# Minibinder design against the ATP-cone domain of NrdR

A lysine on a strand near the target's N terminus marked this site, its positive charge set against the binder's acidic tail. The target was the ATP-cone domain of the transcriptional repressor NrdR from Bifidobacterium animalis subsp. lactis, and the binder was a 63-residue protein that met it with two helices and that tail. Nothing was tested at the bench: all structures and effects on binding were model predictions.

Target sequence: LLVKKRSGNVEQFDRNKVIAGVRKACQGRPIHEDDLKRLGQQVEEDLRARGVAQVPSDEVGKAILRPLKDLDEVAYLRFASVYQNFEDLED

Starting binder: MTSEQKLSEAMKAFTAQDNIVMAARREGSPRGREIERAAIAIMEGNRPELIDLFDDVMVGEDQ

This is the structural model for those sequences.
Amino acid sequence: LLVKKRSGNVEQFDRNKVIAGVRKACQGRPIHEDDLKRLGQQVEEDLRARGVAQVPSDEVGKAILRPLKDLDEVAYLRFASVYQNFEDLED
Amino acid sequence: MTSEQKLSEAMKAFTAQDNIVMAARREGSPRGREIERAAIAIMEGNRPELIDLFDDVMVGEDQ
């Protein structure tokens, strides 16, 4: 499974890297490593179940939202706030 | 600094502003609304760097 970055570079999917990023978004929240590992596994299963060879990095971020909301709503809102619809304004 | 360290610092700043937003909303006063607006503006200014850092950390760094 490959992931295409916004820069255009393509990298191999690695759930441990996804967990690392989510961990940073969850700073100060009562979230255990076991929860992060489960979230990373759920994200990987979601993406691989789509039956495609490559996903854009936006889809990796979107795949995090649902399991993160179930885990900690404050962490979810932080992560969602980073990715909200301001891309049009950034142009 | 590594991309993970940069992300950690940027998320600290973002989270601090988000906490200010939540506290200002609980107050519900005209001063609270002004504080909320200022914090949201800072968060919006920081988002482009955060998005790039998340790409680097969660997917992989460019060479």

Each variant carried one or two binder changes and was compared with the template, the best design up to that point.

## 1. Position 48

Aspartate in place of Pro48 left predicted binding about the same. The proline, in the binder's second helix, had no steady target contact, whereas the aspartate formed a salt bridge and a backbone hydrogen bond with target Arg6. Exposed charge pairs often gain little over their interactions with water, which may have applied here. The change was set aside.

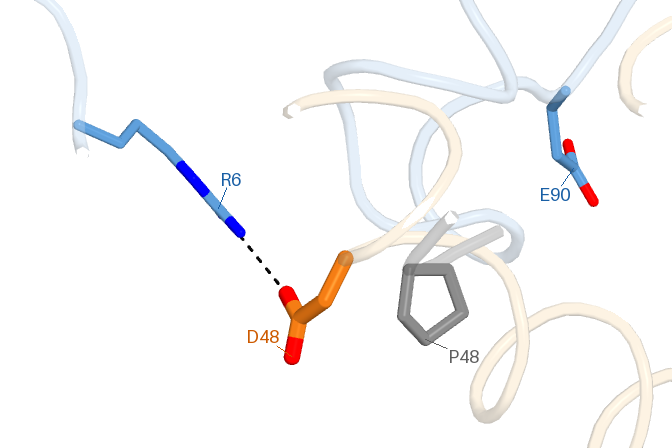
Aspartate in place of binder Pro48 near target Arg6 and Glu90, with the old side chain gray, the new one orange and target residues blue. These views use one predicted model apiece and draw its polar contacts as dashes; the description keeps to bonds found in a majority of the models.

## 2. Position 18

Leucine in place of Asp18 was predicted to improve binding. The aspartate, in the first helix, had made no lasting contact, while leucine lay against target Leu77 and Arg78. A nonpolar side chain probably suited that leucine and the arginine's hydrocarbon stem. Although binder Ser8 lost a backbone hydrogen bond to target Gln27, this variant became the template.

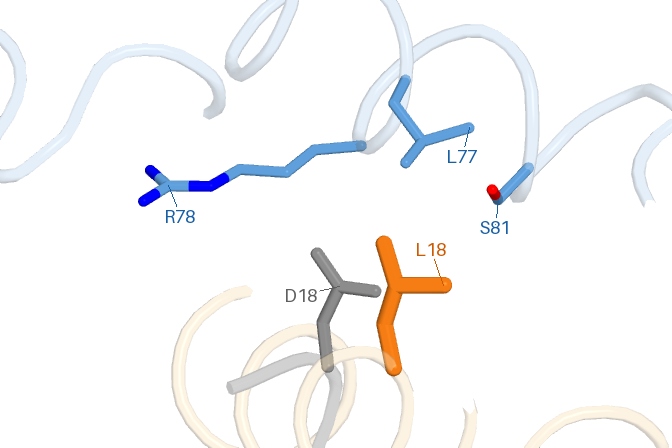
Leucine in place of binder Asp18, with target Leu77, Arg78 and Ser81.

## 3. Positions 8 and 48

A variant with aspartate in place of both Ser8 and Pro48 outperformed the template in silico. Asp8, in the first helix, kept serine's hydrogen bond to target Gln27 and also rested against Lys24, while Asp48 again paired with target Arg6. Both put negative charge near basic residues. Asp48 alone had been neutral earlier, hinting at a role for Asp8, but Asp8 was never tried alone. Both changes were kept.

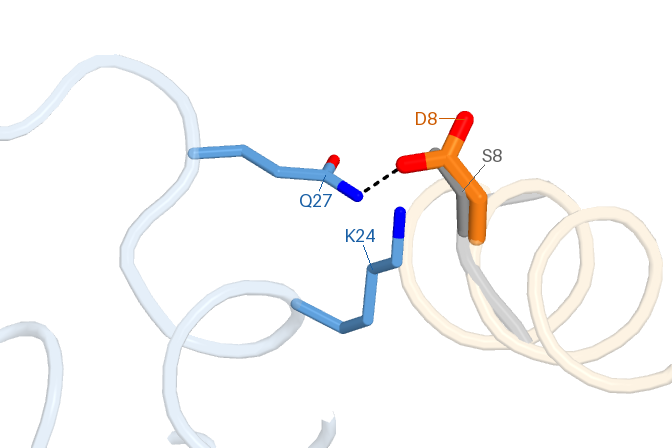
Aspartate in place of binder Ser8, with target Lys24 and Gln27.

## 4. Position 7

Isoleucine in place of Leu7 made the binder much less likely to bind, by the model. Leucine had leaned on target Lys24 from the first helix, and the variant could not be placed reliably on the target. Isoleucine branches closer to the backbone, so shape may have mattered more than hydrophobicity. Leu7 stayed.

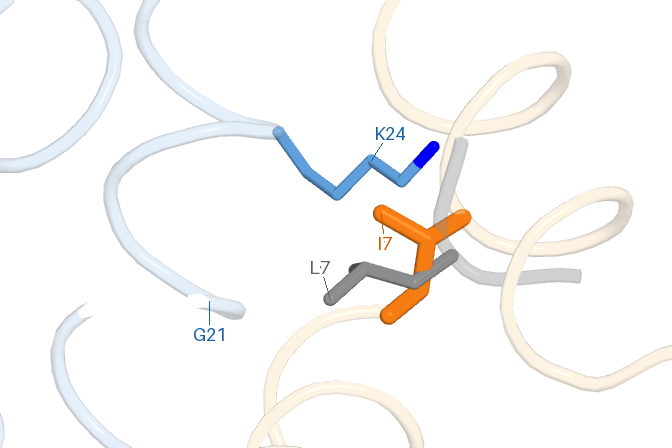
Isoleucine in place of binder Leu7, with target Gly21 and Lys24.

## 5. Position 58

With glutamine in place of Met58, the design was predicted to bind far worse. The methionine, late in the second helix, had filled a nonpolar pocket formed by target Val18, Gly21, Ile64 and Phe79. The variant gave no trustworthy complex, plausibly because burying a polar amide there was costly. Met58 was retained.

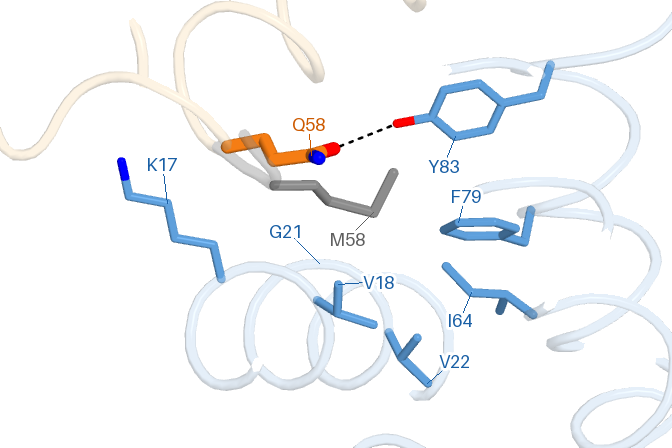
Glutamine in place of binder Met58, with target residues including Val18, Gly21, Ile64 and Phe79.

## 6. Positions 8 and 59

Alanine in place of both Asp8 and Val59 was predicted to weaken binding sharply. Asp8 had engaged target Lys24 and Gln27, and Val59, at the end of the second helix, had covered target Val3, Lys5 and Glu11. The binder's position became uncertain, so the damage could not be traced to either shortened side chain. Neither change was kept.

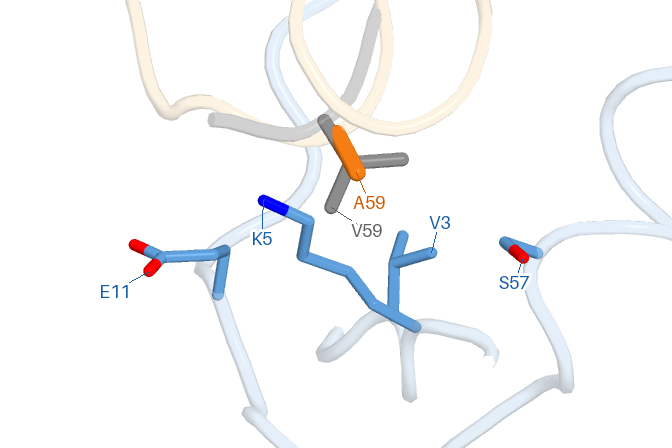
Alanine in place of binder Val59, with target Val3, Lys5, Glu11 and Ser57.

## 7. Positions 52 and 55

Glutamine in place of Asp52, together with leucine in place of Asp55, underperformed badly in silico. In the second helix, Gln52 only grazed target Arg6, where aspartate had made a salt bridge. Leu55 touched target Arg6 and Ser57 but could not reproduce Asp55's hydrogen bonds to them.

Binder Asp48 and Asp56 also lost their salt bridges to target Arg6 and Lys5. A few contacts appeared elsewhere, but apparently did not make up for the disrupted polar network. The template stood.

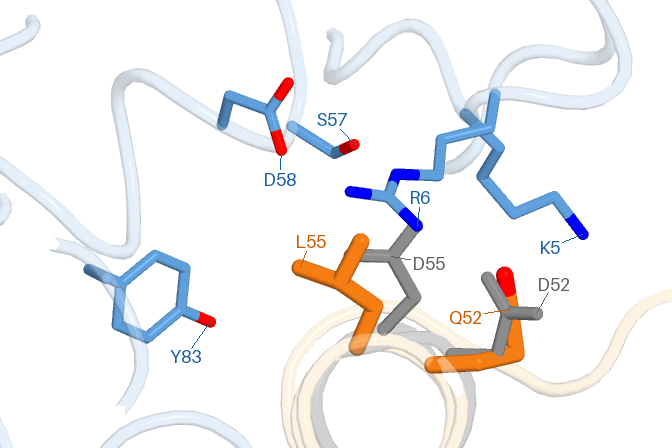
Leucine in place of binder Asp55 and glutamine in place of Asp52, with target residues including Lys5, Arg6 and Ser57.

## 8. Position 43

Tryptophan in place of Met43 was predicted to impair binding severely. From the second helix, methionine had touched target Phe86, and tryptophan reached Ser81 and Leu89 as well. The contacts did not explain the loss, though the rigid ring may have been hard to accommodate. The change was dropped.

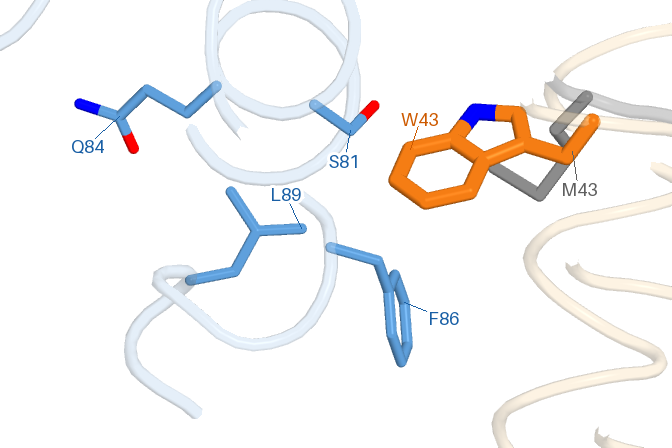
Tryptophan in place of binder Met43, with target Ser81, Gln84, Phe86 and Leu89.

## 9. Positions 7 and 25

The variant with valine in place of Leu7 and glutamine in place of Arg25 was far less likely to bind, by the model. In the template's first helix, Leu7 met target Lys24 and Arg25 only brushed target Phe86. No dependable arrangement emerged for the variant. Valine branches like isoleucine, which made it a suspect, but the two changes were not separated. Both were discarded.

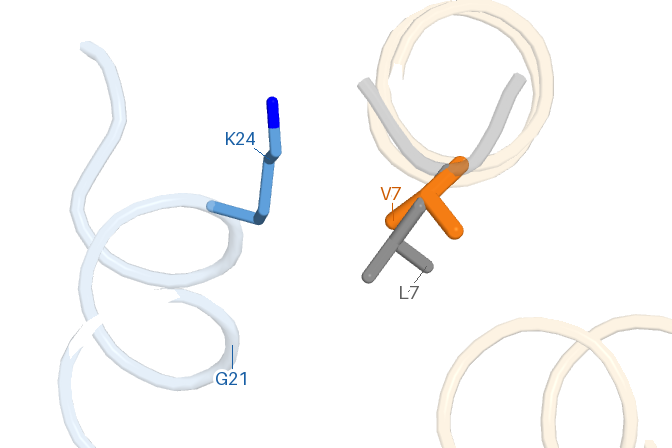
Valine in place of binder Leu7, with target Gly21 and Lys24.

## 10. Positions 4 and 60

Aspartate in place of both Glu4 and Gly60 was predicted to bind much worse. Asp4, early in the first helix, gained a salt bridge to target Lys24, which glutamate had hardly reached. In the tail, Asp60 traded glycine's backbone hydrogen bond to target Lys5 for a salt bridge to it and a backbone bond to Lys17.

However, binder Asp60 and Glu61 both sat near the like charge of target Glu11, and binder Asp62 lost its salt bridge to Lys5. Repulsion and a rearranged tail could have outweighed the gains, although neither change was isolated. The template was unchanged.

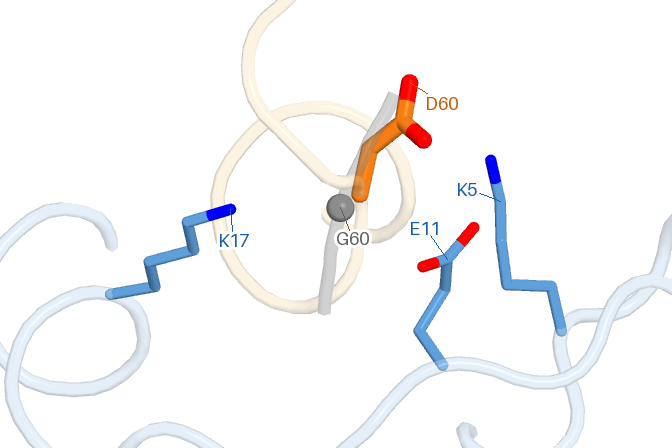
Aspartate in place of binder Gly60, with target Lys5, Glu11 and Lys17.

## 11. Positions 14 and 32

Tryptophan in place of Phe14, with alanine in place of Gly32, was predicted to strengthen binding. Trp14, in the first helix, preserved the packing against target Ser81 and Val82 and added a hydrogen bond to Ser81, which phenylalanine's ring cannot donate. Binder Leu18 also reached Ser81, and binder Arg25 bonded to the backbone of target Phe86.

Position 32 had no steady target contact either way, though alanine might have stiffened the second helix. Credit could not be divided, and the pair entered the template together.

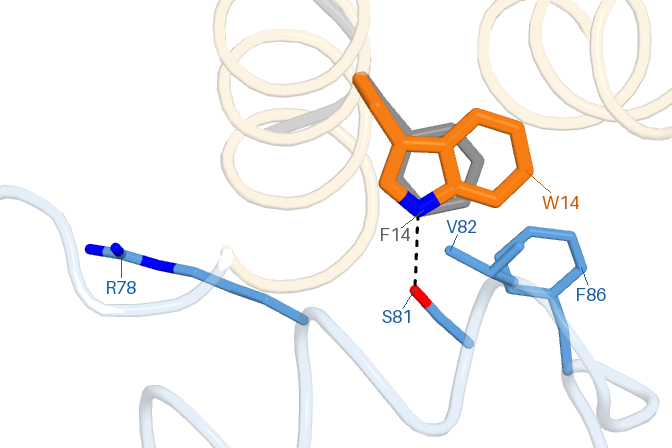
Tryptophan in place of binder Phe14, with target Arg78, Ser81, Val82 and Phe86.

## 12. Position 7

Phenylalanine in place of Leu7 fell far short of the template in silico. The ring contacted target Ala25 as well as Lys24. Binder Asp8 gained a salt bridge to Lys24 but lost its hydrogen bond to Gln27, and binder Met11 came away from Lys24. Together with the isoleucine and valine results, this suggested a space fitted to leucine's shape. Leu7 remained.

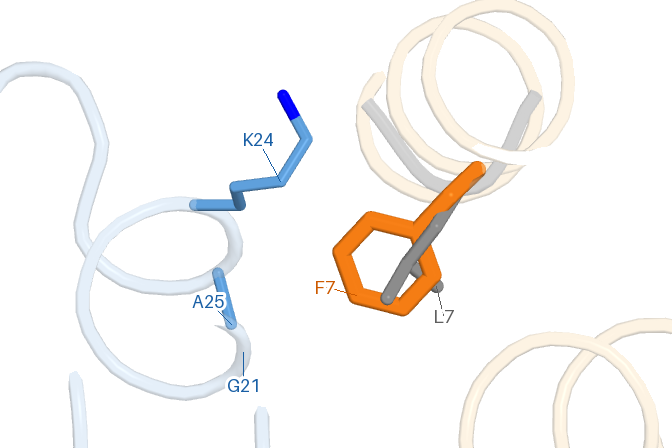
Phenylalanine in place of binder Leu7, with target Gly21, Lys24 and Ala25.

## 13. Position 4

Glutamine in place of Glu4 made no appreciable difference to predicted binding. In this template Glu4 formed a salt bridge with target Lys24, and the neutral amide simply lay against that lysine. The charge pair seemed dispensable, but the change was not adopted.

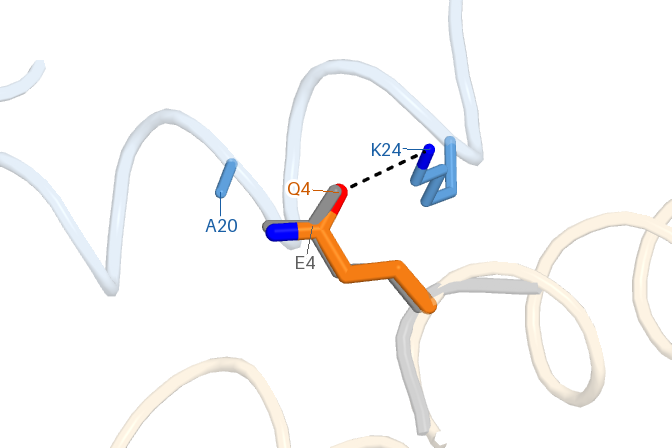
Glutamine in place of binder Glu4, with target Ala20 and Lys24.

## 14. Position 4

With leucine in place of Glu4, the binder was about as likely to bind as before, by the model. Packing replaced the salt bridge to target Lys24, and binder Asp8 took up the charge pairing, perhaps compensating. Glu4 stayed in the template.

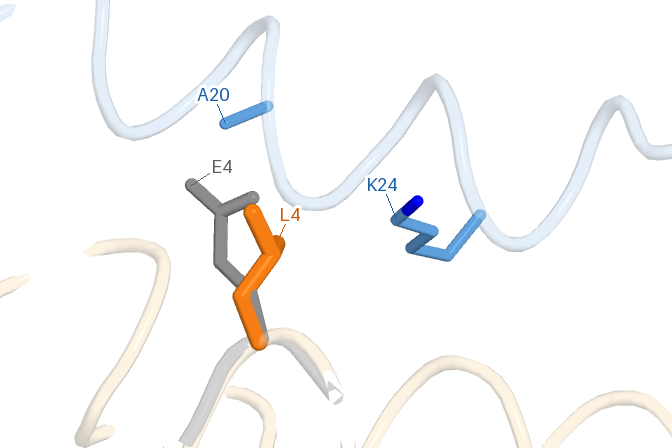
Leucine in place of binder Glu4, with target Ala20 and Lys24.

## 15. Position 44

Proline in place of Glu44 was predicted to weaken binding greatly. The glutamate had only skimmed target Phe86, and proline made no stable contact. Lacking a backbone amide hydrogen, proline probably distorted the second helix, consistent with binder Asp48 losing its backbone hydrogen bond to target Arg6. The change was rejected.

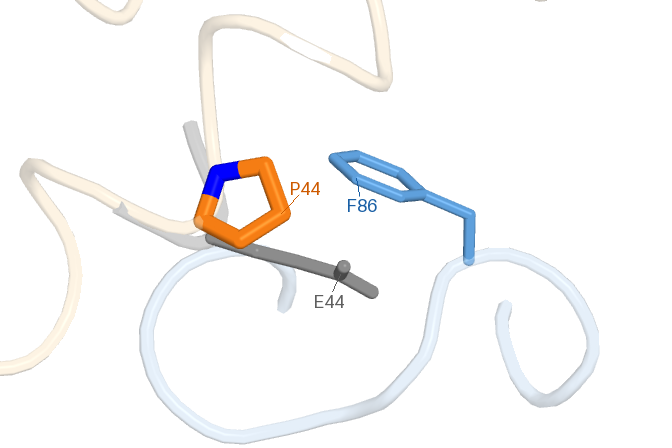
Proline in place of binder Glu44, with target Phe86.

## 16. Positions 8 and 59

Alanine in place of both Asp8 and Val59, now on the template containing Trp14 and Ala32, again underperformed heavily in silico. This time the contacts could be read. Ala8 still touched target Lys24 but bonded to Gln27 through the backbone, and Ala59 kept target Val3 and Lys5 while losing Glu11.

Binder Met58 slipped off target Phe79, Gly60 switched its hydrogen bond from target Lys5 to Lys17, and Glu61 approached the like-charged target Glu11. Both ends of the interface appeared disturbed, so neither alanine could be singled out. Neither was kept.

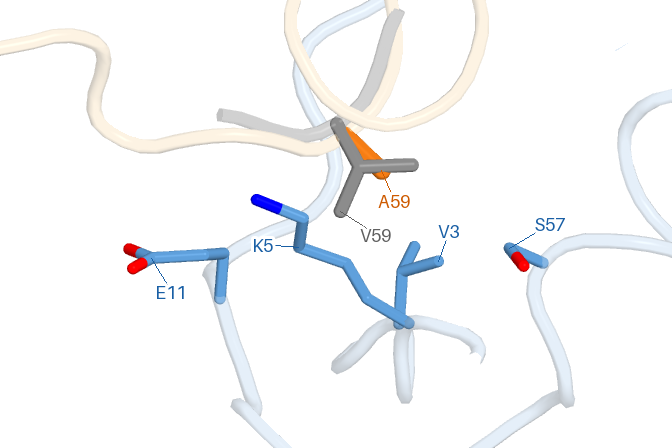
Alanine in place of binder Val59, with target Val3, Lys5, Glu11 and Ser57.

## The best design and what the target favored

The best design was the template from variant 11, which differed from the start by Asp8, Trp14, Leu18, Ala32 and Asp48. It was predicted to bind far better than the starting binder, with a confidently modelled interface.

Final binder: MTSEQKLDEAMKAWTAQLNIVMAARREGSPRAREIERAAIAIMEGNRDELIDLFDDVMVGEDQ

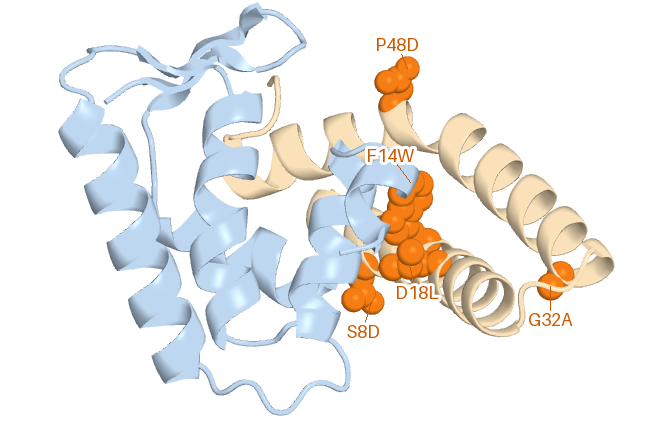
The whole final complex, with the target pale blue, the binder pale orange and side chains that differ from the start as orange spheres.

The predictions favored well-fitted nonpolar side chains against the target's helices: binder Leu7 at Lys24, Leu18 at Leu77 and Arg78, and Met58 in the pocket lined by Val18, Ile64 and Phe79. Binder Phe54 and Arg47 also engaged the helices around Val82, but were never varied. Designs ranked well with an aromatic hydrogen-bond donor at binder position 14 facing Ser81, an aspartate at 8 near Gln27, and valine at 59 over the strands, although those positions were changed only in pairs.

Around target Lys5 and Arg6, the predictions favored an intact acidic network of binder Asp52, Asp55, Asp56 and Asp62, with glycine at 60. Positions 4 and 48 were more forgiving. They argued against other shapes at 7, a polar residue at 58, tryptophan at 43, proline at 44 and, more tentatively, negative charge close to target Glu11.